# Substitutions in a nanobody modelled against the acyl carrier protein AcpXL

The starting design was a 125-residue nanobody that had no well-defined position on its target, the acyl carrier protein AcpXL from Pseudomonadota. All structures and outcomes described here were computed, and none has been tested at the bench.

Target sequence: MSNSQIDEIMDIVAQKALLDRSRLKPEARLSDLNVSSLDMVEVVFALEDKFGITLPFNANTDGAGLATVGDVIALVEKQLSVQKAQG

Starting nanobody: QVQLVESGGGSVQAGGSLRLSCVASGDTSSVDLLGWFRQAPGKEREGVAALLLDDGDKYYADSVKGRFTVSLDNAKNTVYLQMNSLKPEDTALYYCAAFKVSLDSGRGFLIYYYWGQGTQVTVSA

The two are predicted to dock like this:
């Protein structure tokens, strides 16, 4: 994943969660940034639209969680990789 | 569990209109967003329109803005997609989707997706 793609992800998170972009570091916890569940719905939808990805169909996995900004980046990277391999 | 059933698909000539319906049942009180996605043959599934249940905010893909309208009838647990000025490139299988996000203290945000079976929309030139 390129640095410009990482910047795009962080820009979307900042915009949708109304955060100062300077607070977004990979280790930052989303709950510490006061990101709400509503904000995360908007973030996920915006990321899917921006990158042309679809999160796993009908997925609810016990391993899947987004605790940090880095987790959001990793989710997008993983799904981009999966969709390229399939398509 | 959330169950979603789409209807209202069909064939129409370019410039025509269709209204899709999606009835939601099951544990619908915890759903955060209801939306419409579509998949044309040989293409990736793409988001079309979404409605945020908390405040009623609506989102549209650029390709459908001004032509499609998403709305909700709370009394019937039904989300609608009004599709006007239809084009052949709108031909696709249209899916209703429900999204739920919960916060787990140890795991962060958990994201849940529920999908309907789809309803076919065909727009002929």
């Amino acid at each position: 994943m390129s640095n410009s793609q990482i910047d795009e992800i962080m820009d979307i998170v900042a915009q949708k969660a109304l955060l100062d972009r300077s607070r977004l570091k990979p280790e930052a916890r989303l709950s510490d940034l006061n990101v709400s569940s509503l904000d995360m719905v908007e973030v996920v939808f915006a990321l899917e639209d921006k990158f042309g990805i679809t999160l796993p169909f009908n997925a609810n996995t016990d391993g899947a969680g987004l605790a940090t900004v880095g987790d959001v980046i990793a989710l997008v990277e993983k799904q981009l990789s999966v969709q390229k391999a399939q398509g | 569990q959330v169950q979603l059933v789409e209807s209202g698909g069909g064939s129409v000539q370019a410039g025509g209109s269709l209204r899709l319906s999606c009835v939601a049942s099951g544990d619908t009180s915890s759903v955060d967003l209801l939306g419409w996605f579509r998949q044309a043959p040989g293409k990736e599934r793409e988001g079309v329109a979404a409605l945020l249940l908390d405040d009623g905010d609506k989102y549209y893909a650029d390709s459908v803005k001004g032509r499609f309208t998403v709305s909700l009838d709370n009394a019937k647990n039904t989300v609608y997609l009004q599709m006007n000025s239809l084009k052949p490139e709108d031909t696709a299988l249209y899916y209703c989707a429900a999204f739920k996000v919960s916060l787990d203290s140890g795991r962060g945000f958990l994201i849940y997706y529920y999908w309907g079976q789809g309803t076919q929309v065909t727009v002929s030139a």

Residues are numbered sequentially along each chain, without an antibody numbering scheme. Each variant was made from, and compared with, the parent sequence, meaning the best design up to that point.

## Phe99→Asn

Phe99→Asn, in CDR3, underperformed in silico. A large aromatic side chain became a small polar amide, but neither design docked convincingly, so the loss could not be traced to a contact.

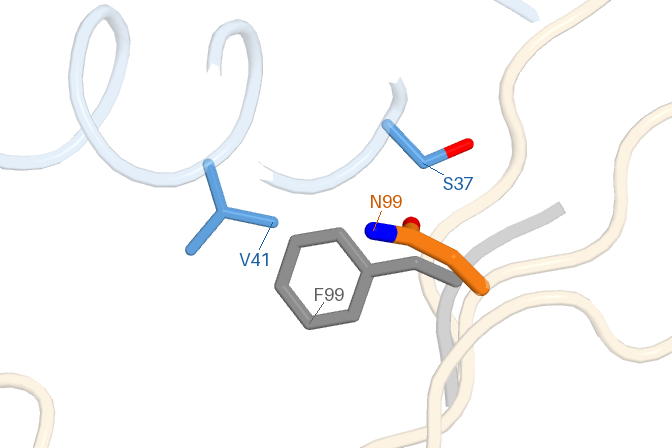
Phe99→Asn with target Ser37 and Val41, the old binder laid onto the new pose; in all close-ups the old side chain is gray, the new one orange and the target's residues blue. Only one of the repeated predictions is pictured each time, with dashes for its possible hydrogen bonds; the text follows the consensus of the predictions, so the two can differ.

## Arg107→Trp

With Arg107→Trp, predicted binding was reduced. The substitution traded a flexible positive side chain in CDR3 for a bulky ring, and the nanobody's placement remained uncertain.

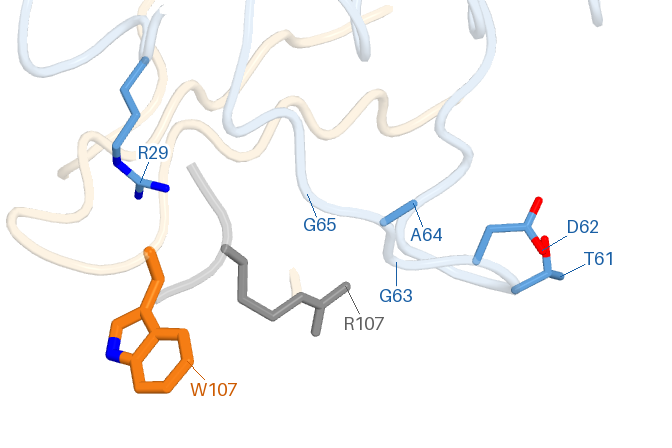
Arg107→Trp with target Arg29 and the stretch from Thr61 to Gly65.

## Leu110→Glu

Leu110→Glu ranked worse than the parent sequence. Adding negative charge to CDR3 might be unhelpful against an acidic protein, but there was no reliable pose in which to check that idea.

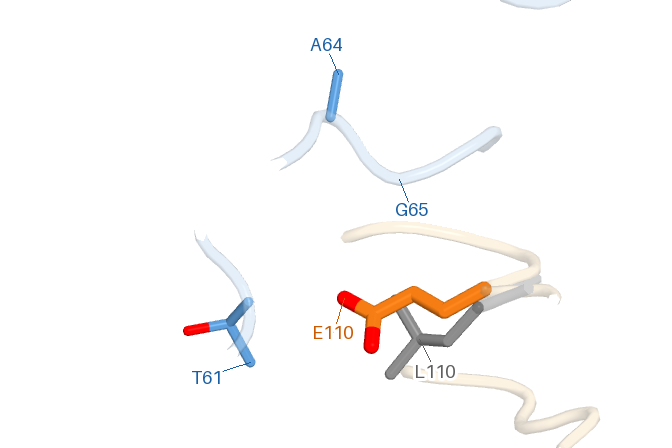
Leu110→Glu with target Thr61, Ala64 and Gly65.

## Phe109→Ile

Phe109→Ile was predicted to diminish binding. This CDR3 position stayed hydrophobic while losing its flat ring, and the complex was again too poorly defined to explain the result.

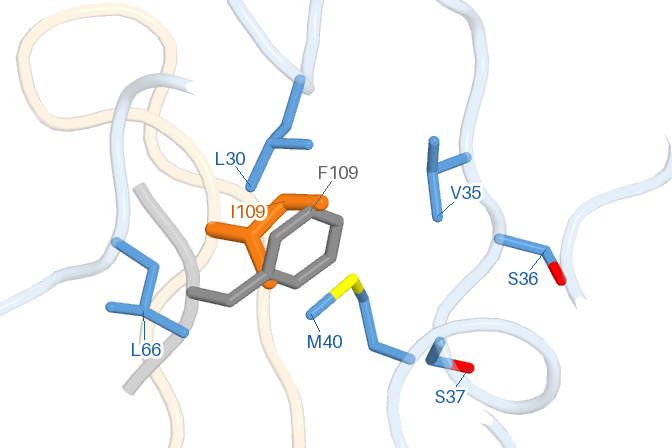
Phe109→Ile with target Leu30, Val35, Ser36, Ser37, Met40 and Leu66.

## Ser105→Gly + Leu110→Thr

The pair Ser105→Gly + Leu110→Thr underperformed in silico. Glycine allows a loop more freedom and threonine offers less hydrophobic surface than leucine, but with no settled pose the two effects could not be judged.

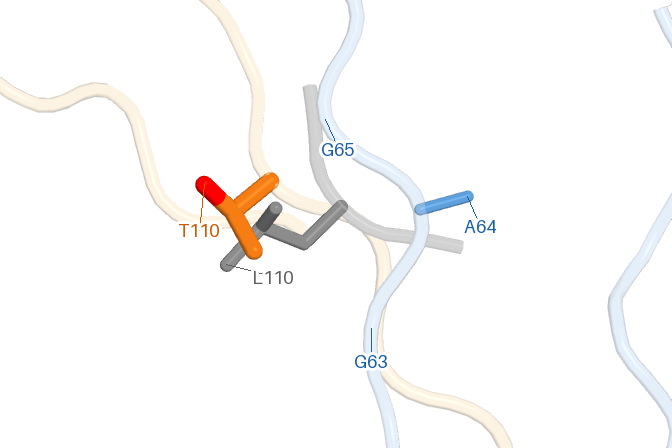
Leu110→Thr with target Gly63, Ala64 and Gly65.

## Phe109→Ile + Tyr113→Val

Combining Phe109→Ile + Tyr113→Val reduced predicted binding. CDR3 lost aromatic rings at both positions, and docking stayed uncertain. Since Ile109 had already ranked worse alone, the variant said little about Val113.

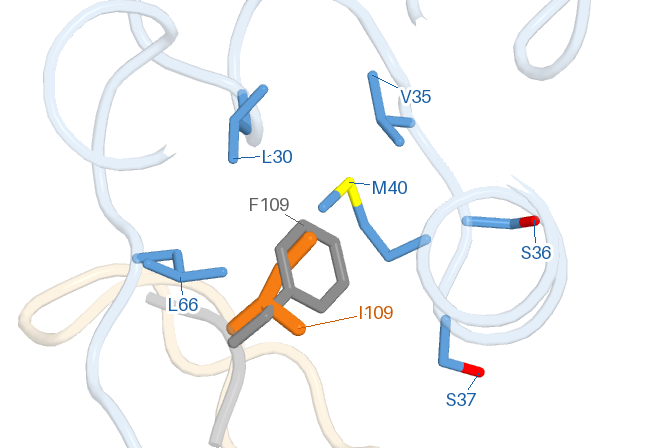
Phe109→Ile, from the double variant, with target Leu30, Val35, Ser36, Ser37, Met40 and Leu66.

## Val101→His + Phe109→Trp

Val101→His + Phe109→Trp left predicted binding essentially unchanged. Where the parent sequence had no defined interface, the variant showed a backbone hydrogen bond between its Trp109 and target Arg29, while His101 found no consistent partner. The starting design remained the parent sequence.

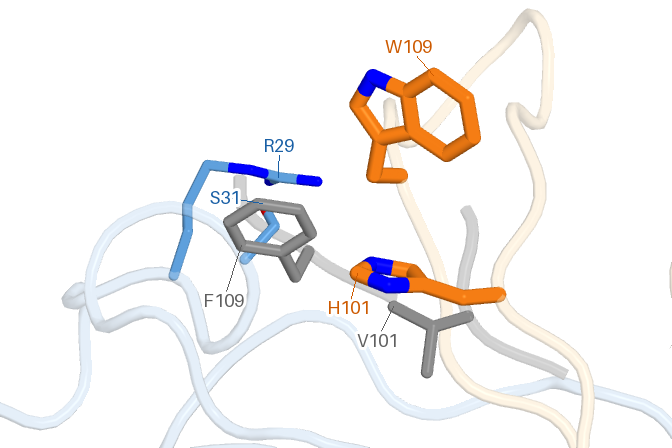
Phe109→Trp and Val101→His with target Arg29 and Ser31, the old binder laid onto the new pose.

## Arg107→Asp + Gly108→Thr

Arg107→Asp + Gly108→Thr ranked about level with the parent sequence. The new aspartate formed a salt bridge with target Arg29, and the threonine lay against target Gly65 and Leu66. These were chemically sensible contacts, but they brought no advantage and the pair was not kept.

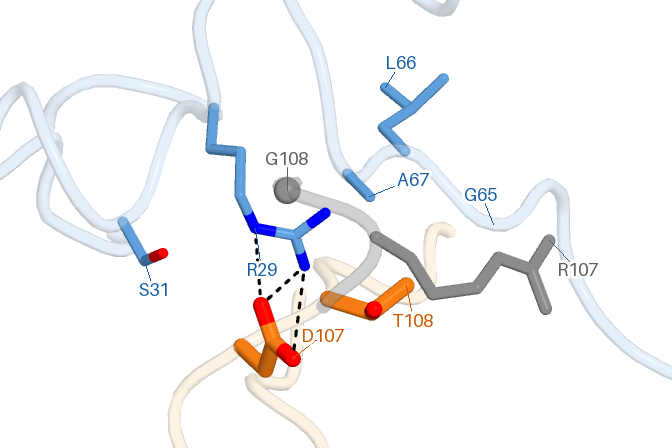
Arg107→Asp and Gly108→Thr with target Arg29, Ser31, Gly65, Leu66 and Ala67, the old binder laid onto the new pose.

## Leu103→Val

Leu103→Val made no real difference in silico. Shortening this CDR3 side chain left the nanobody without a defined placement, and leucine was retained.

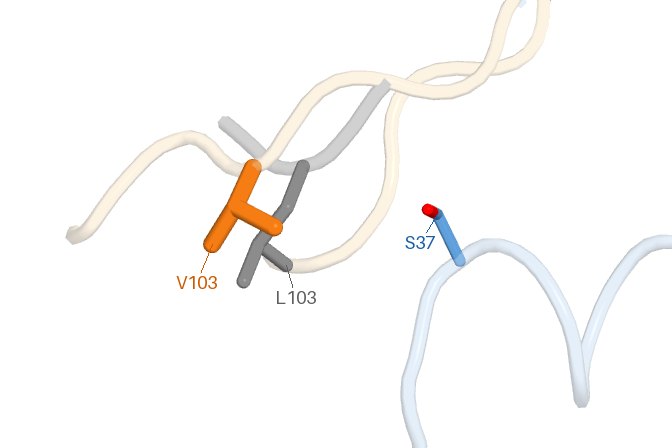
Leu103→Val with target Ser37.

## Tyr113→Arg

Tyr113→Arg outperformed the starting design in silico by a wide margin and became the parent sequence. The previously unsettled nanobody now had a defined pose. Its Arg113, late in CDR3, formed a salt bridge with target Glu48, hydrogen-bonded to the backbone of target Leu55 and packed against target Phe57.

Arginine probably suited this spot because it combines a long stem that can lie against a ring with a charged tip that can reach a carboxylate. Tyrosine could have supplied packing, but not the charge.

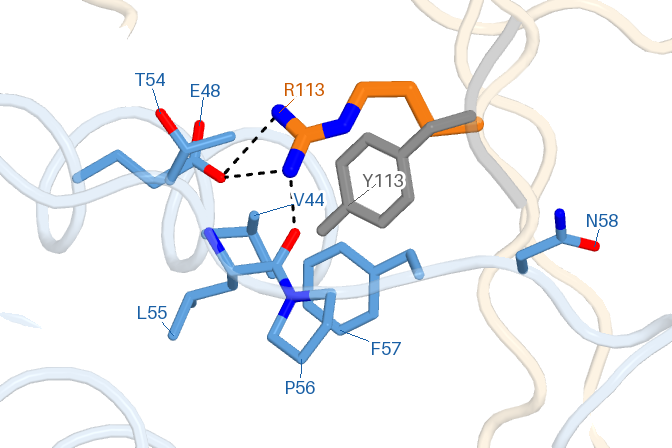
Tyr113→Arg with target Val44, Glu48 and the stretch from Thr54 to Asn58.

## Leu110→Lys

On the new parent sequence, Leu110→Lys ranked worse. Leucine had only grazed target Gly63, Ala64 and Gly65, and lysine did the same, finding no acidic partner. Elsewhere, binder Leu103 lost its packing against target Ser31, which hinted at a small shift in CDR3.

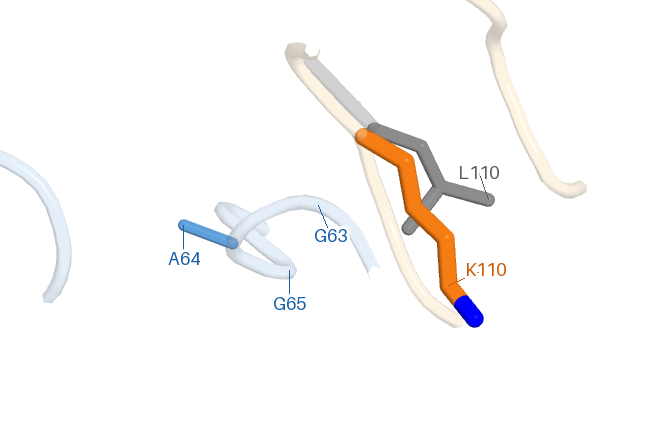
Leu110→Lys with target Gly63, Ala64 and Gly65.

## Val101→Leu

Val101→Leu sharply reduced predicted binding. Valine had packed against Ser37 and Val41 on a target helix, and with leucine the model could no longer place the nanobody reliably. The substitution adds only a carbon, but it also moves the branch point outward, so the likely reading was that this docking mode needed valine's compact shape.

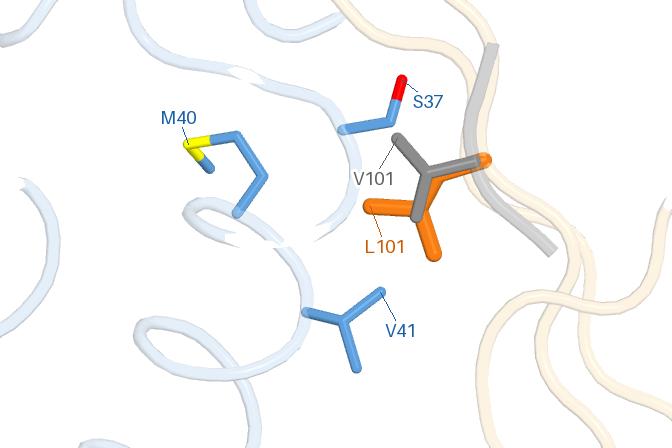
Val101→Leu with target Ser37, Met40 and Val41.

## Arg107→Ile

Arg107→Ile was predicted to diminish binding. Arginine had hydrogen-bonded to the backbone of target Gly63, whereas isoleucine merely brushed target Gly65, Leu66 and Ala67. The contact between binder Leu103 and target Ser31 also disappeared. A short hydrophobic side chain seemed a poor replacement for a long polar one beside this loop.

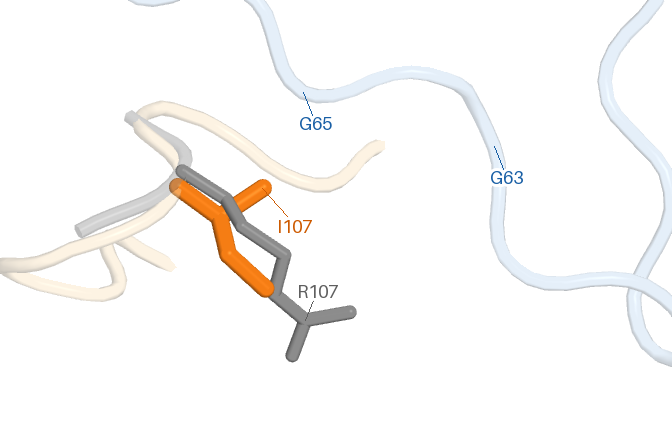
Arg107→Ile with target Gly63 and Gly65.

## Leu33→Ala + Asp54→Glu

With Leu33→Ala + Asp54→Glu, predicted binding improved, and both substitutions were carried forward. In CDR1, Leu33 had packed on target Val41, which alanine hardly reached. In CDR2, Glu54 rested against target Leu38 just as aspartate had.

Around them, binder Leu52 gained packing on target Val41, while framework Phe37 lost its contact with target Phe45. The smaller residue at 33 may have let the helix settle differently against the nanobody, although neither substitution was tried alone.

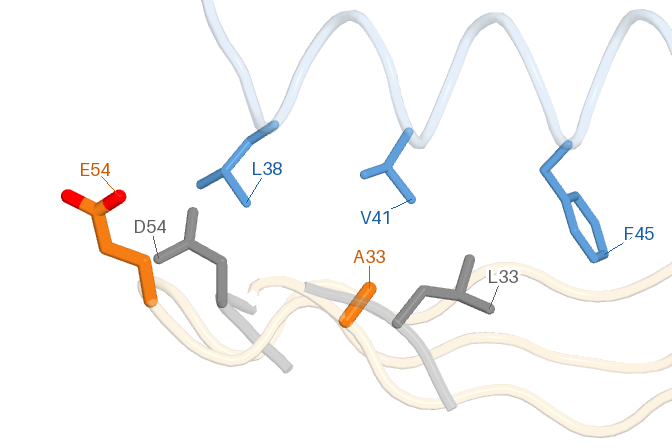
Leu33→Ala and Asp54→Glu with target Leu38, Val41 and Phe45.

## Tyr112→Lys

Tyr112→Lys ranked better and joined the parent sequence. The CDR3 tyrosine had made only glancing contact with target Ala59, but lysine formed a salt bridge with target Asp62. The neighbouring binder residue, Ile111, also gained packing on target Met40. Unlike the lysine tried at 110, this one reached a carboxylate, which plausibly explained the different outcome.

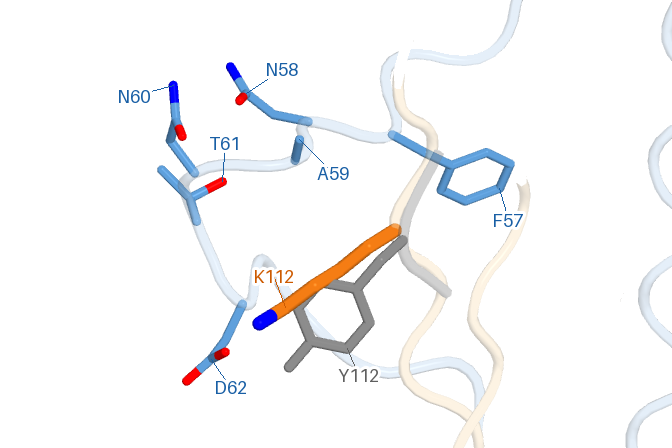
Tyr112→Lys with the target loop from Phe57 to Asp62.

## Phe99→Leu + Ile111→Phe

Phe99→Leu + Ile111→Phe was predicted to boost binding, and the pair was kept. Phe99 had packed on target Val41, while Leu99 reached both Val41 and Phe45. Ile111 had touched target Met40 and Phe57, and the larger Phe111 added Val41, Val44 and Leu66, bridging the helix and the loop beside it.

Binder Ala33 moved its contact from target Val41 to Phe45, Leu52 also picked up Phe45, and Val101 gained packing on Val41. Binder Arg113 gave up its hydrogen bond to the target Leu55 backbone. Fuller coverage of the hydrophobic surface probably outweighed that loss, but the credit could not be divided between the substitutions.

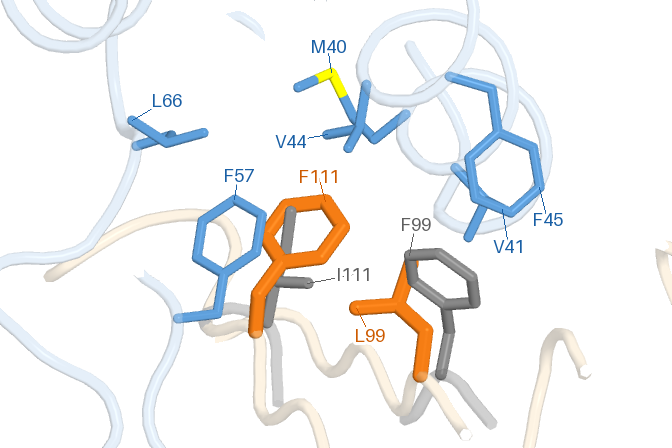
Ile111→Phe and Phe99→Leu with target Met40, Val41, Val44, Phe45, Phe57 and Leu66.

## Arg107→Gly + Leu110→Lys

Arg107→Gly + Leu110→Lys underperformed in silico and was discarded. In the parent sequence, Arg107 had formed a salt bridge with target Asp62, and Leu110 had packed against the same residue. Gly107 only skimmed target Arg29, while Lys110 hydrogen-bonded to the backbone of target Gly63 and lay against Ala64 and Gly65.

Binder Leu99 gained packing on target Phe57 and binder Gly106 a backbone hydrogen bond with target Arg29, but Arg113 lost its backbone pairing with target Ala59. The new contacts apparently did not make up for the looser hold around Asp62 and Ala59.

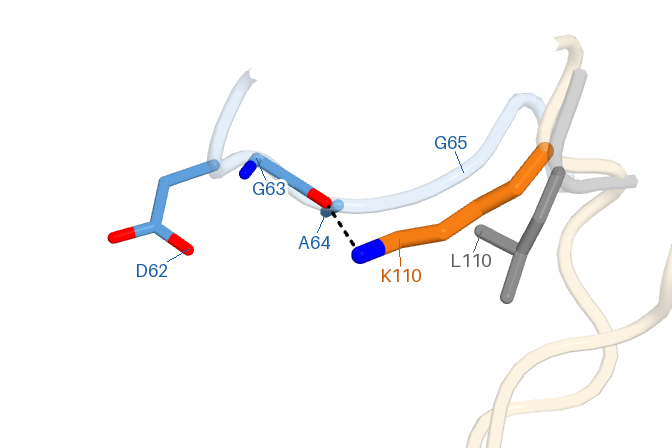
Leu110→Lys, from the double variant, with target Asp62, Gly63, Ala64 and Gly65.

## The final design

The best design carried Leu33→Ala + Asp54→Glu + Phe99→Leu + Ile111→Phe + Tyr112→Lys + Tyr113→Arg. It ranked far better than the start, and its interface was predicted with confidence.

Final nanobody: QVQLVESGGGSVQAGGSLRLSCVASGDTSSVDALGWFRQAPGKEREGVAALLLEDGDKYYADSVKGRFTVSLDNAKNTVYLQMNSLKPEDTALYYCAALKVSLDSGRGFLFKRYWGQGTQVTVSA

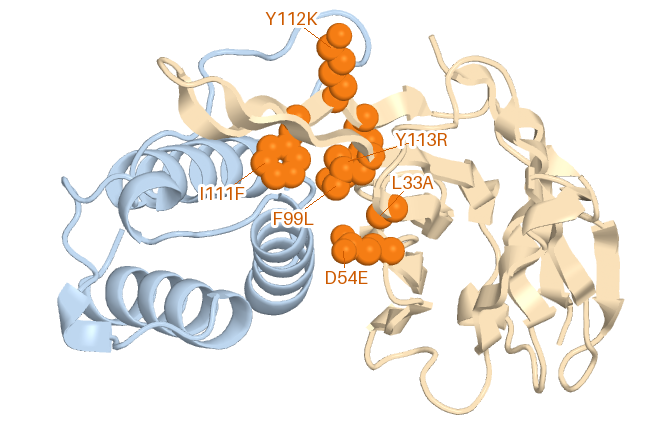
The whole final complex, with the target in pale blue, the binder in pale orange and the side chains that differ from the start as orange spheres.

## What AcpXL wants from a binder

The predictions favored hydrophobic cover for the target helix carrying Leu38, Met40, Val41, Val44 and Phe45. Binder Ala33, Ala50, Leu52, Tyr59, Leu99 and Val101 supplied much of it, with a compact valine preferred over leucine at 101. Aromatic rings suited binder positions 109 and 111. Phe111 spanned the helix and target Phe57, while Phe109 packed against target Leu30, Val35, Ser36, Ser37 and Met40 and paired its backbone with Leu66.

Around that core, the predictions favored long positive side chains within reach of a carboxylate: binder Arg113 for target Glu48, and binder Lys112 and Arg107 for target Asp62. Arg113, which gave the standout gain, also paired its backbone with target Asn58 and Ala59. Framework Phe37, Arg45 and Trp115 met target Thr54 at the edge of the site.

The predictions argued against leucine at binder position 101, hydrophobic replacements for Arg107 and charged residues in place of Leu110. Asparagine at 99 and isoleucine at 109 also ranked worse, though only before a pose was established. Binder Asp55 and Asp57 remained close to the like charge of target Glu42, a possible source of repulsion that no variant tested.